# Editing a minibinder against a bacterial CheX-like protein

The target is a bacterial chemotaxis phosphatase CheX-like domain-containing protein, or one domain of it: MDAKLINPFVDAFTTVMPMLGFPEPTRTKLYAASTRAKSLGVSVLVGFTKQIRGNVVYNMSEDTAKFIASTMMMGMPVETFDEMAQSAISELSNMLTANTATNITGLGLDVDISTPSLTVGSDFEVKISDGQYLVVEMDLSGKLVELDIAVDQN

The starting minibinder has 63 residues: NKFIIFLLPKKPGEKEPKLSSFNRRFIKMLRKKAKKEGKKVVLKRFKDKGQYFLQFDVIPANQ

Backbone model:
């Protein structure tokens, strides 16, 4: 995991979320972890290829995911985390990762991103890396969004 | 009239972003809701500061 590649993700998050109607989010924690990320209930994995290889996982509780989906849908109530709400979170992950990729391109690195892979459940883990990854905890309107980042320059 | 704006993500190598399945599903839902209220949804795509947007205007159906 190349730590200089953290800023593209944090910058993308702080750029995109206000455009969707949220207050500016803040980073609250940064730490290293190993191989698997414990899901908070909703995890979206996006892969990187070409000159950057690895994965990012956007990790949040189901309640946080419902809050975000509702805001993206102009405050429409989200009582269950249904197909429409799940599609909103997958689209958010596309927005965040596409902007991250643009930031990485600005560093002179060629990159491609996968489609998101969304998983919903309780008491599950997502394998993000064969080694170490970095966790960035973001505060979004008092709610936790984790960025689990396992990317390296090829 | 209520405006709804979505950010359309531009993937590396694309000239213009495509409508996502979320965008299409949300448009369909919003039009269905608007029709029940005697309204219609007008869509506009635009670019601002290198970002692409989809704007929704909800207006009376006979306007």
């Amino acid at each position: 995991m190349d730590a200089k590649l953290i800023n593209p993700f944090v910058d993308a998050f702080t750029t995109v979320m206000p455009m969707l109607g949220f207050p500016e989010p803040t980073r609250t924690k940064l730490y290293a972890a190993s191989t698997r990320a414990k899901s908070l209930g909703v995890s979206v994995l996006v892969g990187f290829t070409k000159q950057i290889r690895g994965n990012v996982v956007y990790n949040m509780s189901e309640d946080t995911a419902k809050f975000i989906a509702s805001t993206m849908m102009m405050g429409m109530p989200v009582e269950t985390f249904d197909e429409m709400a799940q599609s909103a979170i997958s689209e958010l992950s596309n927005m965040l990762t596409a902007n991250t990729a643009t930031n990485i391109t600005g560093l002179g690195l060629d990159v491609d991103i996968s489609t998101p892979s969304l998983t919903v459940g309780s008491d599950f883990e997502v394998k993000i890396s064969d080694g170490q990854y970095l966790v960035v905890e973001m505060d979004l309107s008092g709610k936790l969004v984790e960025l689990d980042i396992a990317v390296d320059q090829n | 009239n209520k405006f709804i704006i979505f950010l359309l993500p531009k993937k590396p190598g694309e000239k213009e972003p495509k409508l996502s399945s979320f965008n299409r599903r949300f448009i369909k839902m919003l039009r269905k809701k608007a029709k029940k209220e005697g309204k219609k949804v007008v869509l506009k795509r635009f670019k601002d500061k290198g970002q692409y947007f989809l704007q929704f205007d909800v207006i009376p159906a006979n306007q």

The site is rich in methionine, whose flexible, nonpolar side chain suits hydrophobic partners. On the binder's helix, F22 sits among target M72, M73, M84, S87, A88 and E91. Binder R25, F26 and M29 cover neighboring methionines, while binder S20 hydrogen-bonds to target E91.

All structures and binding effects here come from computation, not experiment. Each variant is compared with the template, the best design so far, and all edits are to the binder.

## I4->Y

Strand residue I4 only grazes target M74. What does a larger, aromatic side chain do here?

It is predicted to be tolerated, and the template stays. The pose shifts, but tyrosine also just brushes M74, apparently adding little.

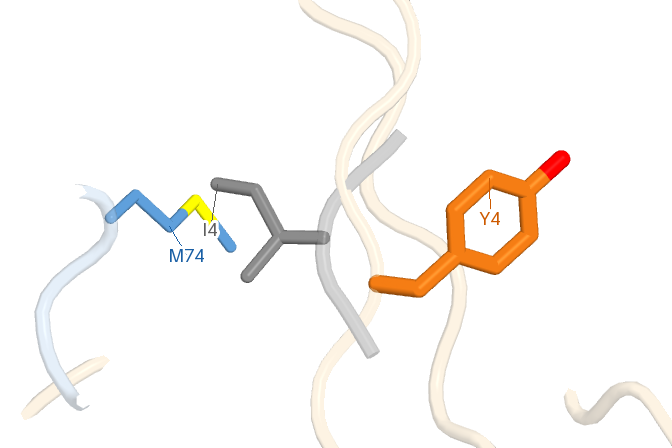
I4->Y beside target M74, with the old side chain gray, the new one orange and target residues blue. In every panel, a dashed line is a polar contact in that particular model; the text counts only contacts that most of the models share.

## L7->P/S20->F/F22->W/K33->G

L7 and K33 have no steady target contact, S20 bonds to target E91, and F22 occupies the methionine pocket. What happens when all four change?

The modelled interface deteriorates, and the binder cannot be placed reliably. A lost hydrogen bond, a crowded pocket or a backbone unsettled by proline and glycine could each contribute.

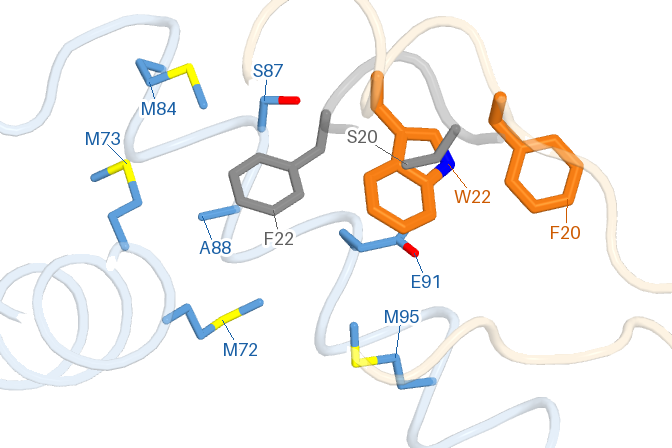
F22->W/S20->F laid onto the template's pose, near target M72, M73, M84 and E91.

## M29->G/K33->T

On the helix, M29 rests against target M76, while K33 has no lasting partner. Does shortening both matter?

The pair is predicted to be harmless but is not carried forward. Its pose is uncertain, so contacts cannot explain the result.

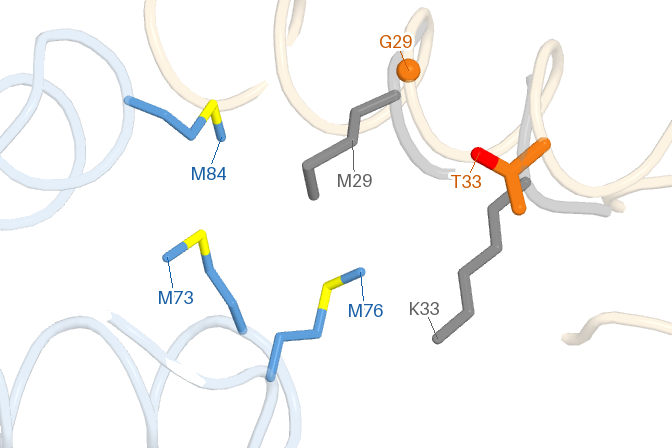
M29->G/K33->T laid onto the template's pose, near target M73, M76 and M84.

## M29->Q

Can glutamine, similar in length but polar, stand in for M29 against target M76?

This edit is predicted to be harmful, and no dependable pose emerges. Since glycine is tolerated in the previous variant, the cost may come from putting an amide beside nonpolar surface more than from losing methionine.

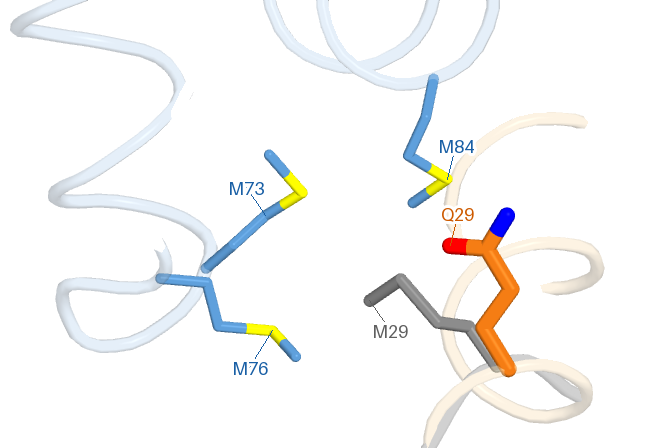
M29->Q laid onto the template's pose, near target M73, M76 and M84.

## F22->Q/R25->Y/F26->H/M29->I

F22 fills the pocket, R25 meets target M84, F26 meets target M73 and M76, and M29 shares that M76. How does a rewritten helix face fare?

The combination is predicted to be damaging and leaves the binder's placement unclear. Polar groups at 22 and 26 probably suit the methionines poorly, though no edit is isolated.

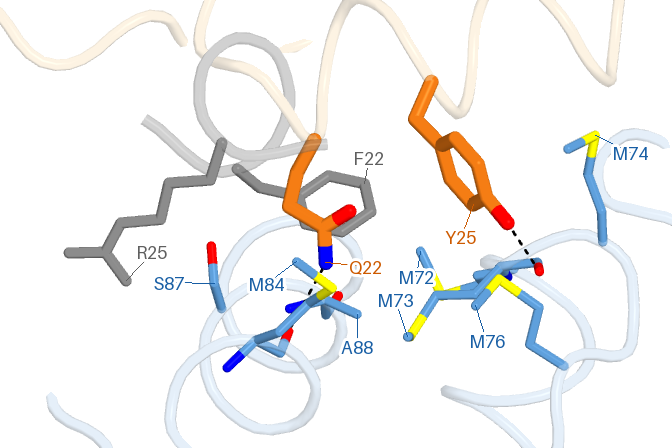
F22->Q/R25->Y among target residues including M72, M73, M76 and M84.

## K11->F/Q51->L

Loop residue K11 makes no steady contact, and strand residue Q51 skims target M19 and N99. What if both become hydrophobic?

The modelled interface deteriorates. With no trustworthy pose and so little contact beforehand, the cause remains open.

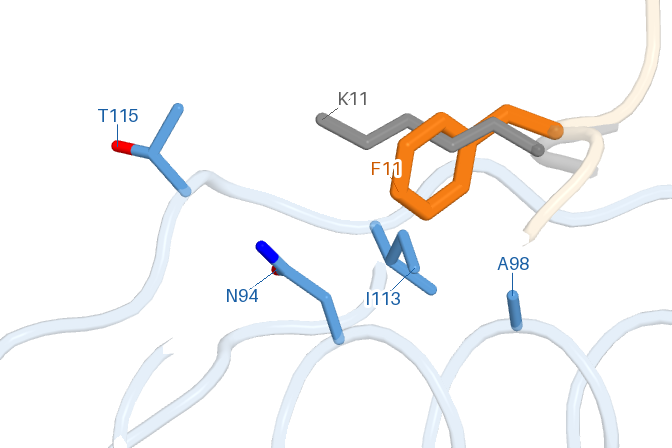
K11->F with target N94, A98, I113 and T115.

## F26->Y

F26 lies against target M73 and M76. What difference does one added hydroxyl make?

Tyrosine is predicted to be harmful, and the pose becomes uncertain. The methionines may offer the hydroxyl too little room or no good hydrogen-bond partner.

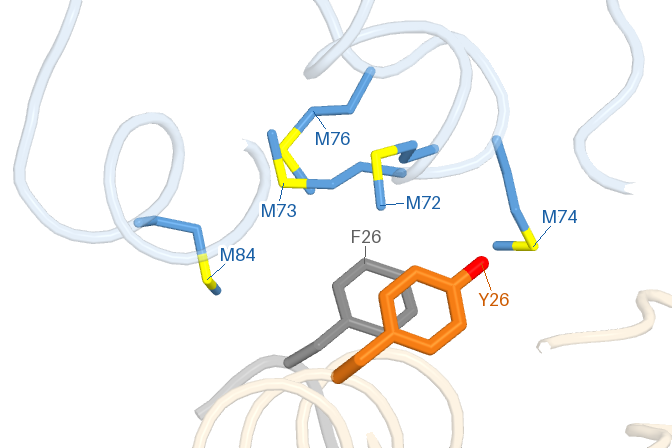
F26->Y among target M72, M73, M74, M76 and M84.

## K11->L/F26->L

K11 has no regular target partner, while the F26 ring spans target M73 and M76. How does leucine do at both positions?

The pair is predicted to be highly advantageous and becomes the template. L11 stays free, L26 touches M73, and the pose shifts. Binder I4 now packs against target L20 and M72, and binder I5 forms a backbone hydrogen bond with the backbone of target M19. The smaller residue at 26 plausibly lets the strand settle onto the target, although the two edits are not tested separately.

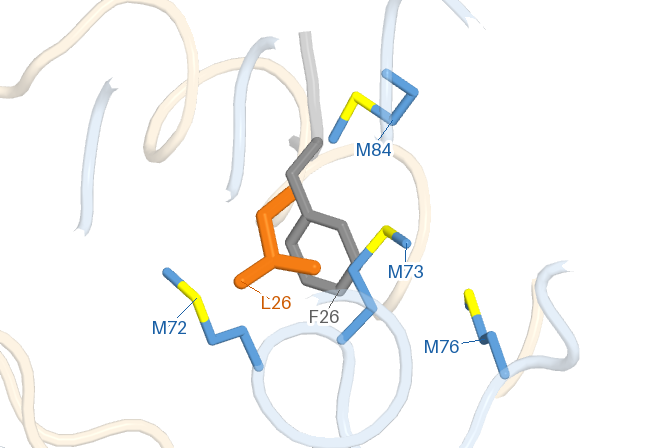
F26->L among target M72, M73, M76 and M84.

## K33->F

In the new template, K33 leans on target M76. Does an aromatic ring suit that contact?

It is predicted to be severely damaging. F33 still meets M76, and binder L26 and M29 gain methionine contacts, but binder I5 loses its packing against target M19. Extra contact along the helix may come at the strand's expense.

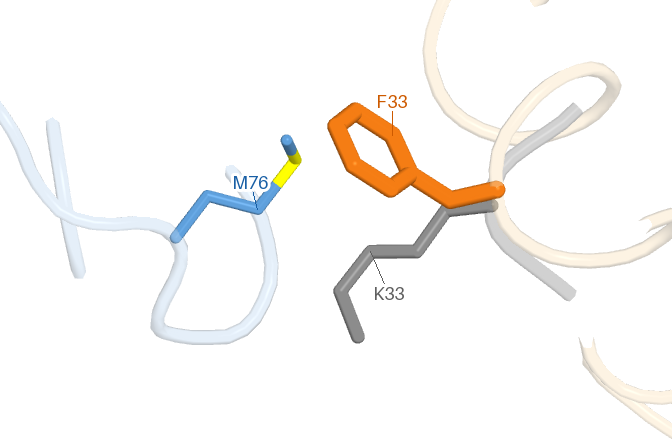
K33->F beside target M76.

## F3->K

F3, early in the first strand, makes only glancing contact with target M74. What follows from a charged replacement?

The modelled interface improves, and K3 joins the template. Its contact with M74 is just as faint, so packing does not explain the gain. Lysine may simply suit a position at the rim.

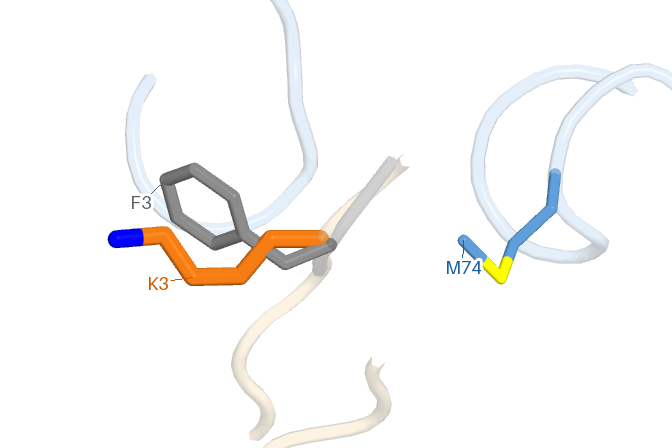
F3->K beside target M74.

## S20->Y

Loop residue S20 hydrogen-bonds to target E91. Can tyrosine, which also has a hydroxyl, take its place?

The swap is predicted to be very harmful, leaving no reliable pose. Tyrosine holds its hydroxyl much farther from the backbone, so it probably disrupts the bond and crowds the site.

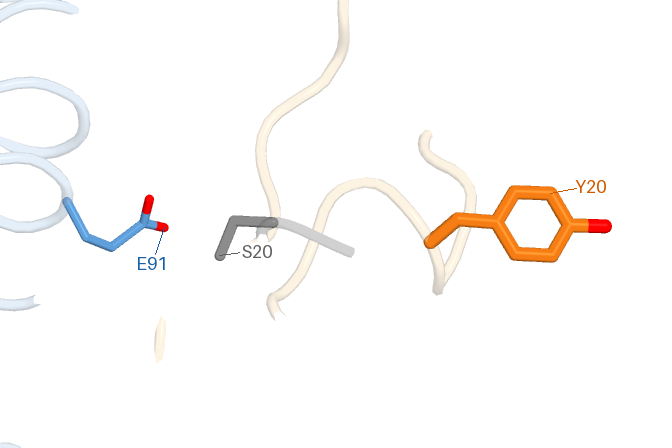
S20->Y laid onto the template's pose, beside target E91.

## I4->V/I5->R/L26->M/Q51->F

I4 contacts target L20, M72 and M74, I5 holds target M19, L26 meets target M73, and Q51 grazes target N99 and T102. What comes of changing them together?

The modelled interface deteriorates. In a shifted pose, V4 keeps only M74, R5 has no steady contact, and binder F6 leaves target L20, M72 and M95. New contacts, including M26 with target M84 and F51 with target T15 and M19, apparently fail to offset the displaced strand.

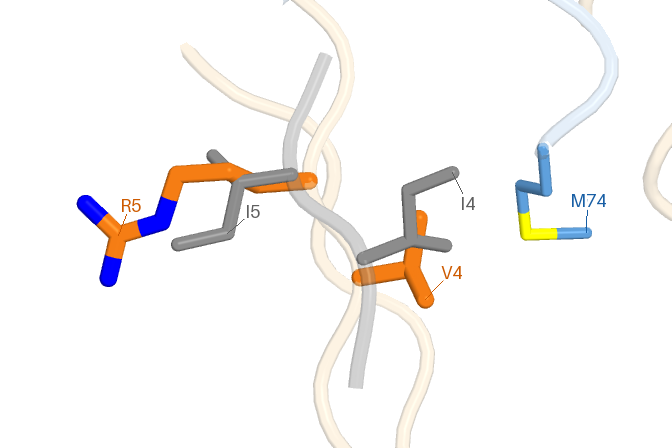
I4->V/I5->R near target M74, with the old binder laid onto the new pose.

## P12->K

Loop residue P12 has no persistent target contact. How does flexible, charged lysine compare with rigid proline?

Lysine is predicted to be helpful and is carried forward. It lies near target K50, a like charge, so the contacts offer no explanation. A change in loop flexibility is one possibility.

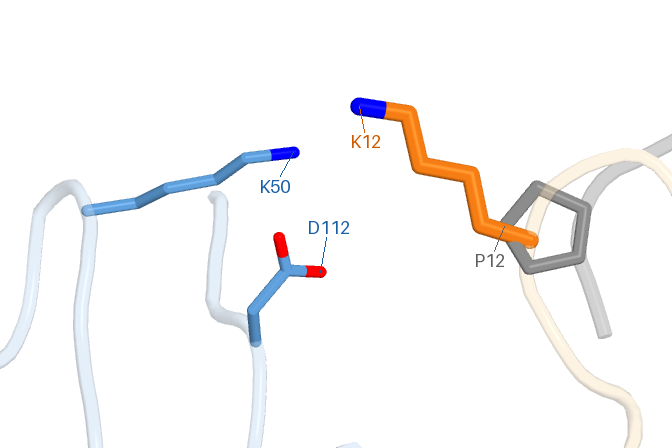
P12->K near target K50 and D112.

## I4->L/I5->V

I4 nestles against target L20, M72 and M74, and I5 both packs and bonds with target M19. Do conservative swaps register here?

Together they are predicted to be damaging. Both positions keep their partners, though binder K2 loses target M74. The exact shape of these side chains may matter as well as their hydrophobicity.

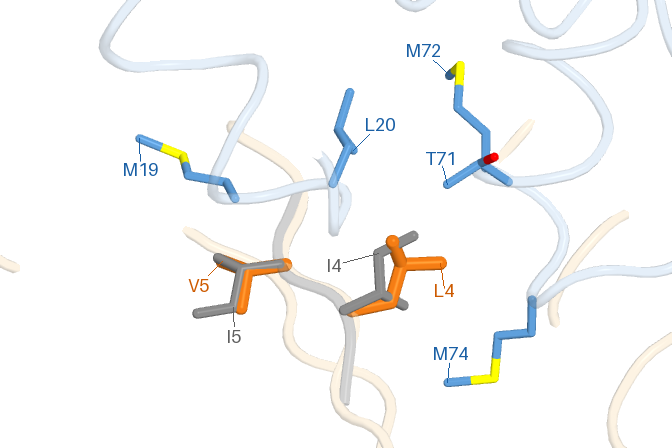
I4->L/I5->V with target M19, L20, T71, M72 and M74.

## R25->G

Helix residue R25 lies along target M84. What happens without its side chain?

Removal is predicted to be harmful. G25 scarcely reaches M84, and glycine may also loosen the helix that carries binder F22.

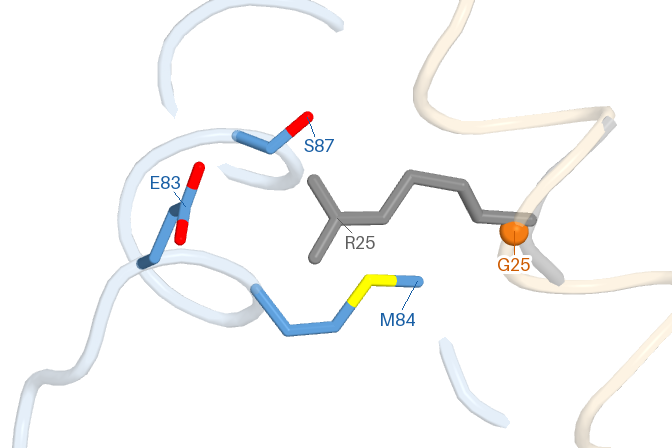
R25->G with target E83, M84 and S87.

## L7->M

Strand residue L7 now contacts target M95 and N99. How does an unbranched side chain fare?

The modelled interface deteriorates. M7 keeps both partners, but binder K2, F6 and P9 lose target M74, M72 and A98, respectively. Leucine may seat the whole strand better.

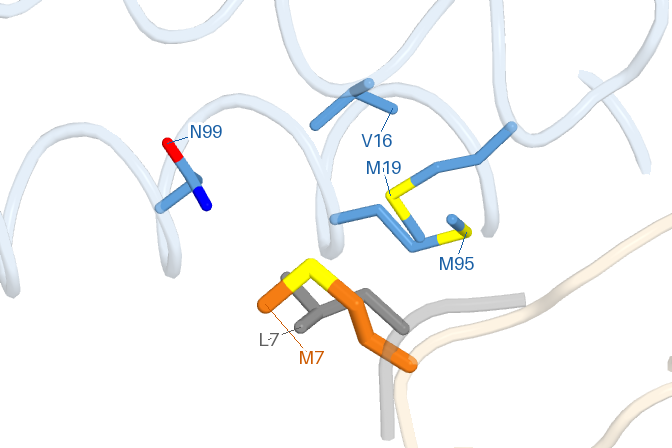
L7->M with target V16, M19, M95 and N99.

## P9->V/L11->K/N23->L/F56->I

In the loop, P9 touches target N94 and A98, while L11 is free. Helix residue N23 skims target E91, and strand residue F56 skims target M74. What do these four edits do?

The set is predicted to be advantageous and becomes the template. V9 adds target M95 to proline's partners, the other three remain peripheral, and binder K2 loses target M74. Valine's broader packing is a plausible cause, but its share is not isolated.

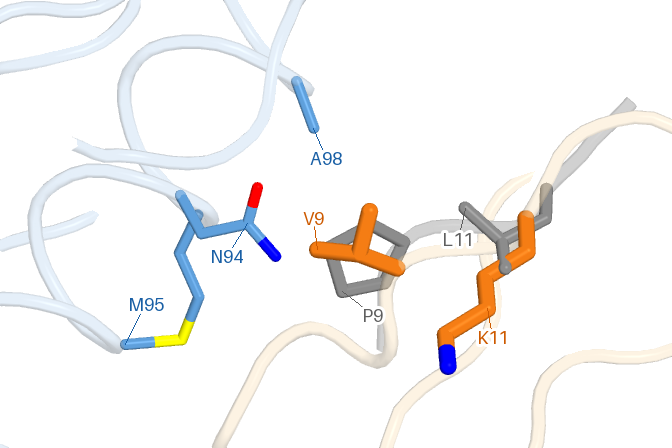
P9->V/L11->K near target N94, M95 and A98.

## The resulting design

The best design overall is: NKKIIFLLVKKKGEKEPKLSSFLRRLIKMLRKKAKKEGKKVVLKRFKDKGQYFLQIDVIPANQ

It carries F3->K/P9->V/P12->K/N23->L/F26->L/F56->I, with position 11 back to lysine. Its interface is confidently modelled and predicted to be far better than the starting one.

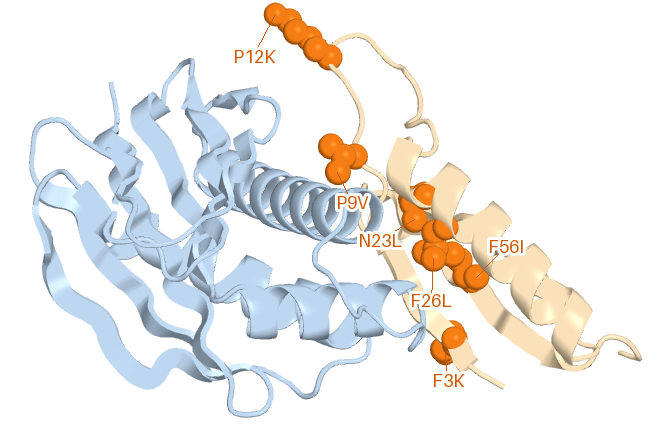
The final complex, with the target pale blue, the binder pale orange and side chains that differ from the start as orange spheres.

## What this target wants

The predictions favor a binder that covers the target's methionines with both a helix and a strand. On the helix, that means phenylalanine at 22 in the pocket and a compact leucine at 26 against target M73, with binder M29, L30 and K33 around target M76. Arginine suits 25, where in the final model it lies on target M84, forms a salt bridge with target E83 and hydrogen-bonds to target S87. Just before the helix, a small serine at 20 pairs with target E91.

Along the strand and into the loop, the predictions favor closely fitted hydrophobic side chains. Binder I4, I5, F6, L7 and V9 cover target M19, L20, M72, M74, M95 and A98, and I5 adds a backbone hydrogen bond. Lysine does well at the peripheral positions 3 and 12.

They disfavor aromatic bulk at 20 or 33, tyrosine at 26, glutamine at 29 and glycine at 25. Even conservative swaps in the strand's packed residues can carry a predicted cost, so each edit is best judged by what happens across the whole interface.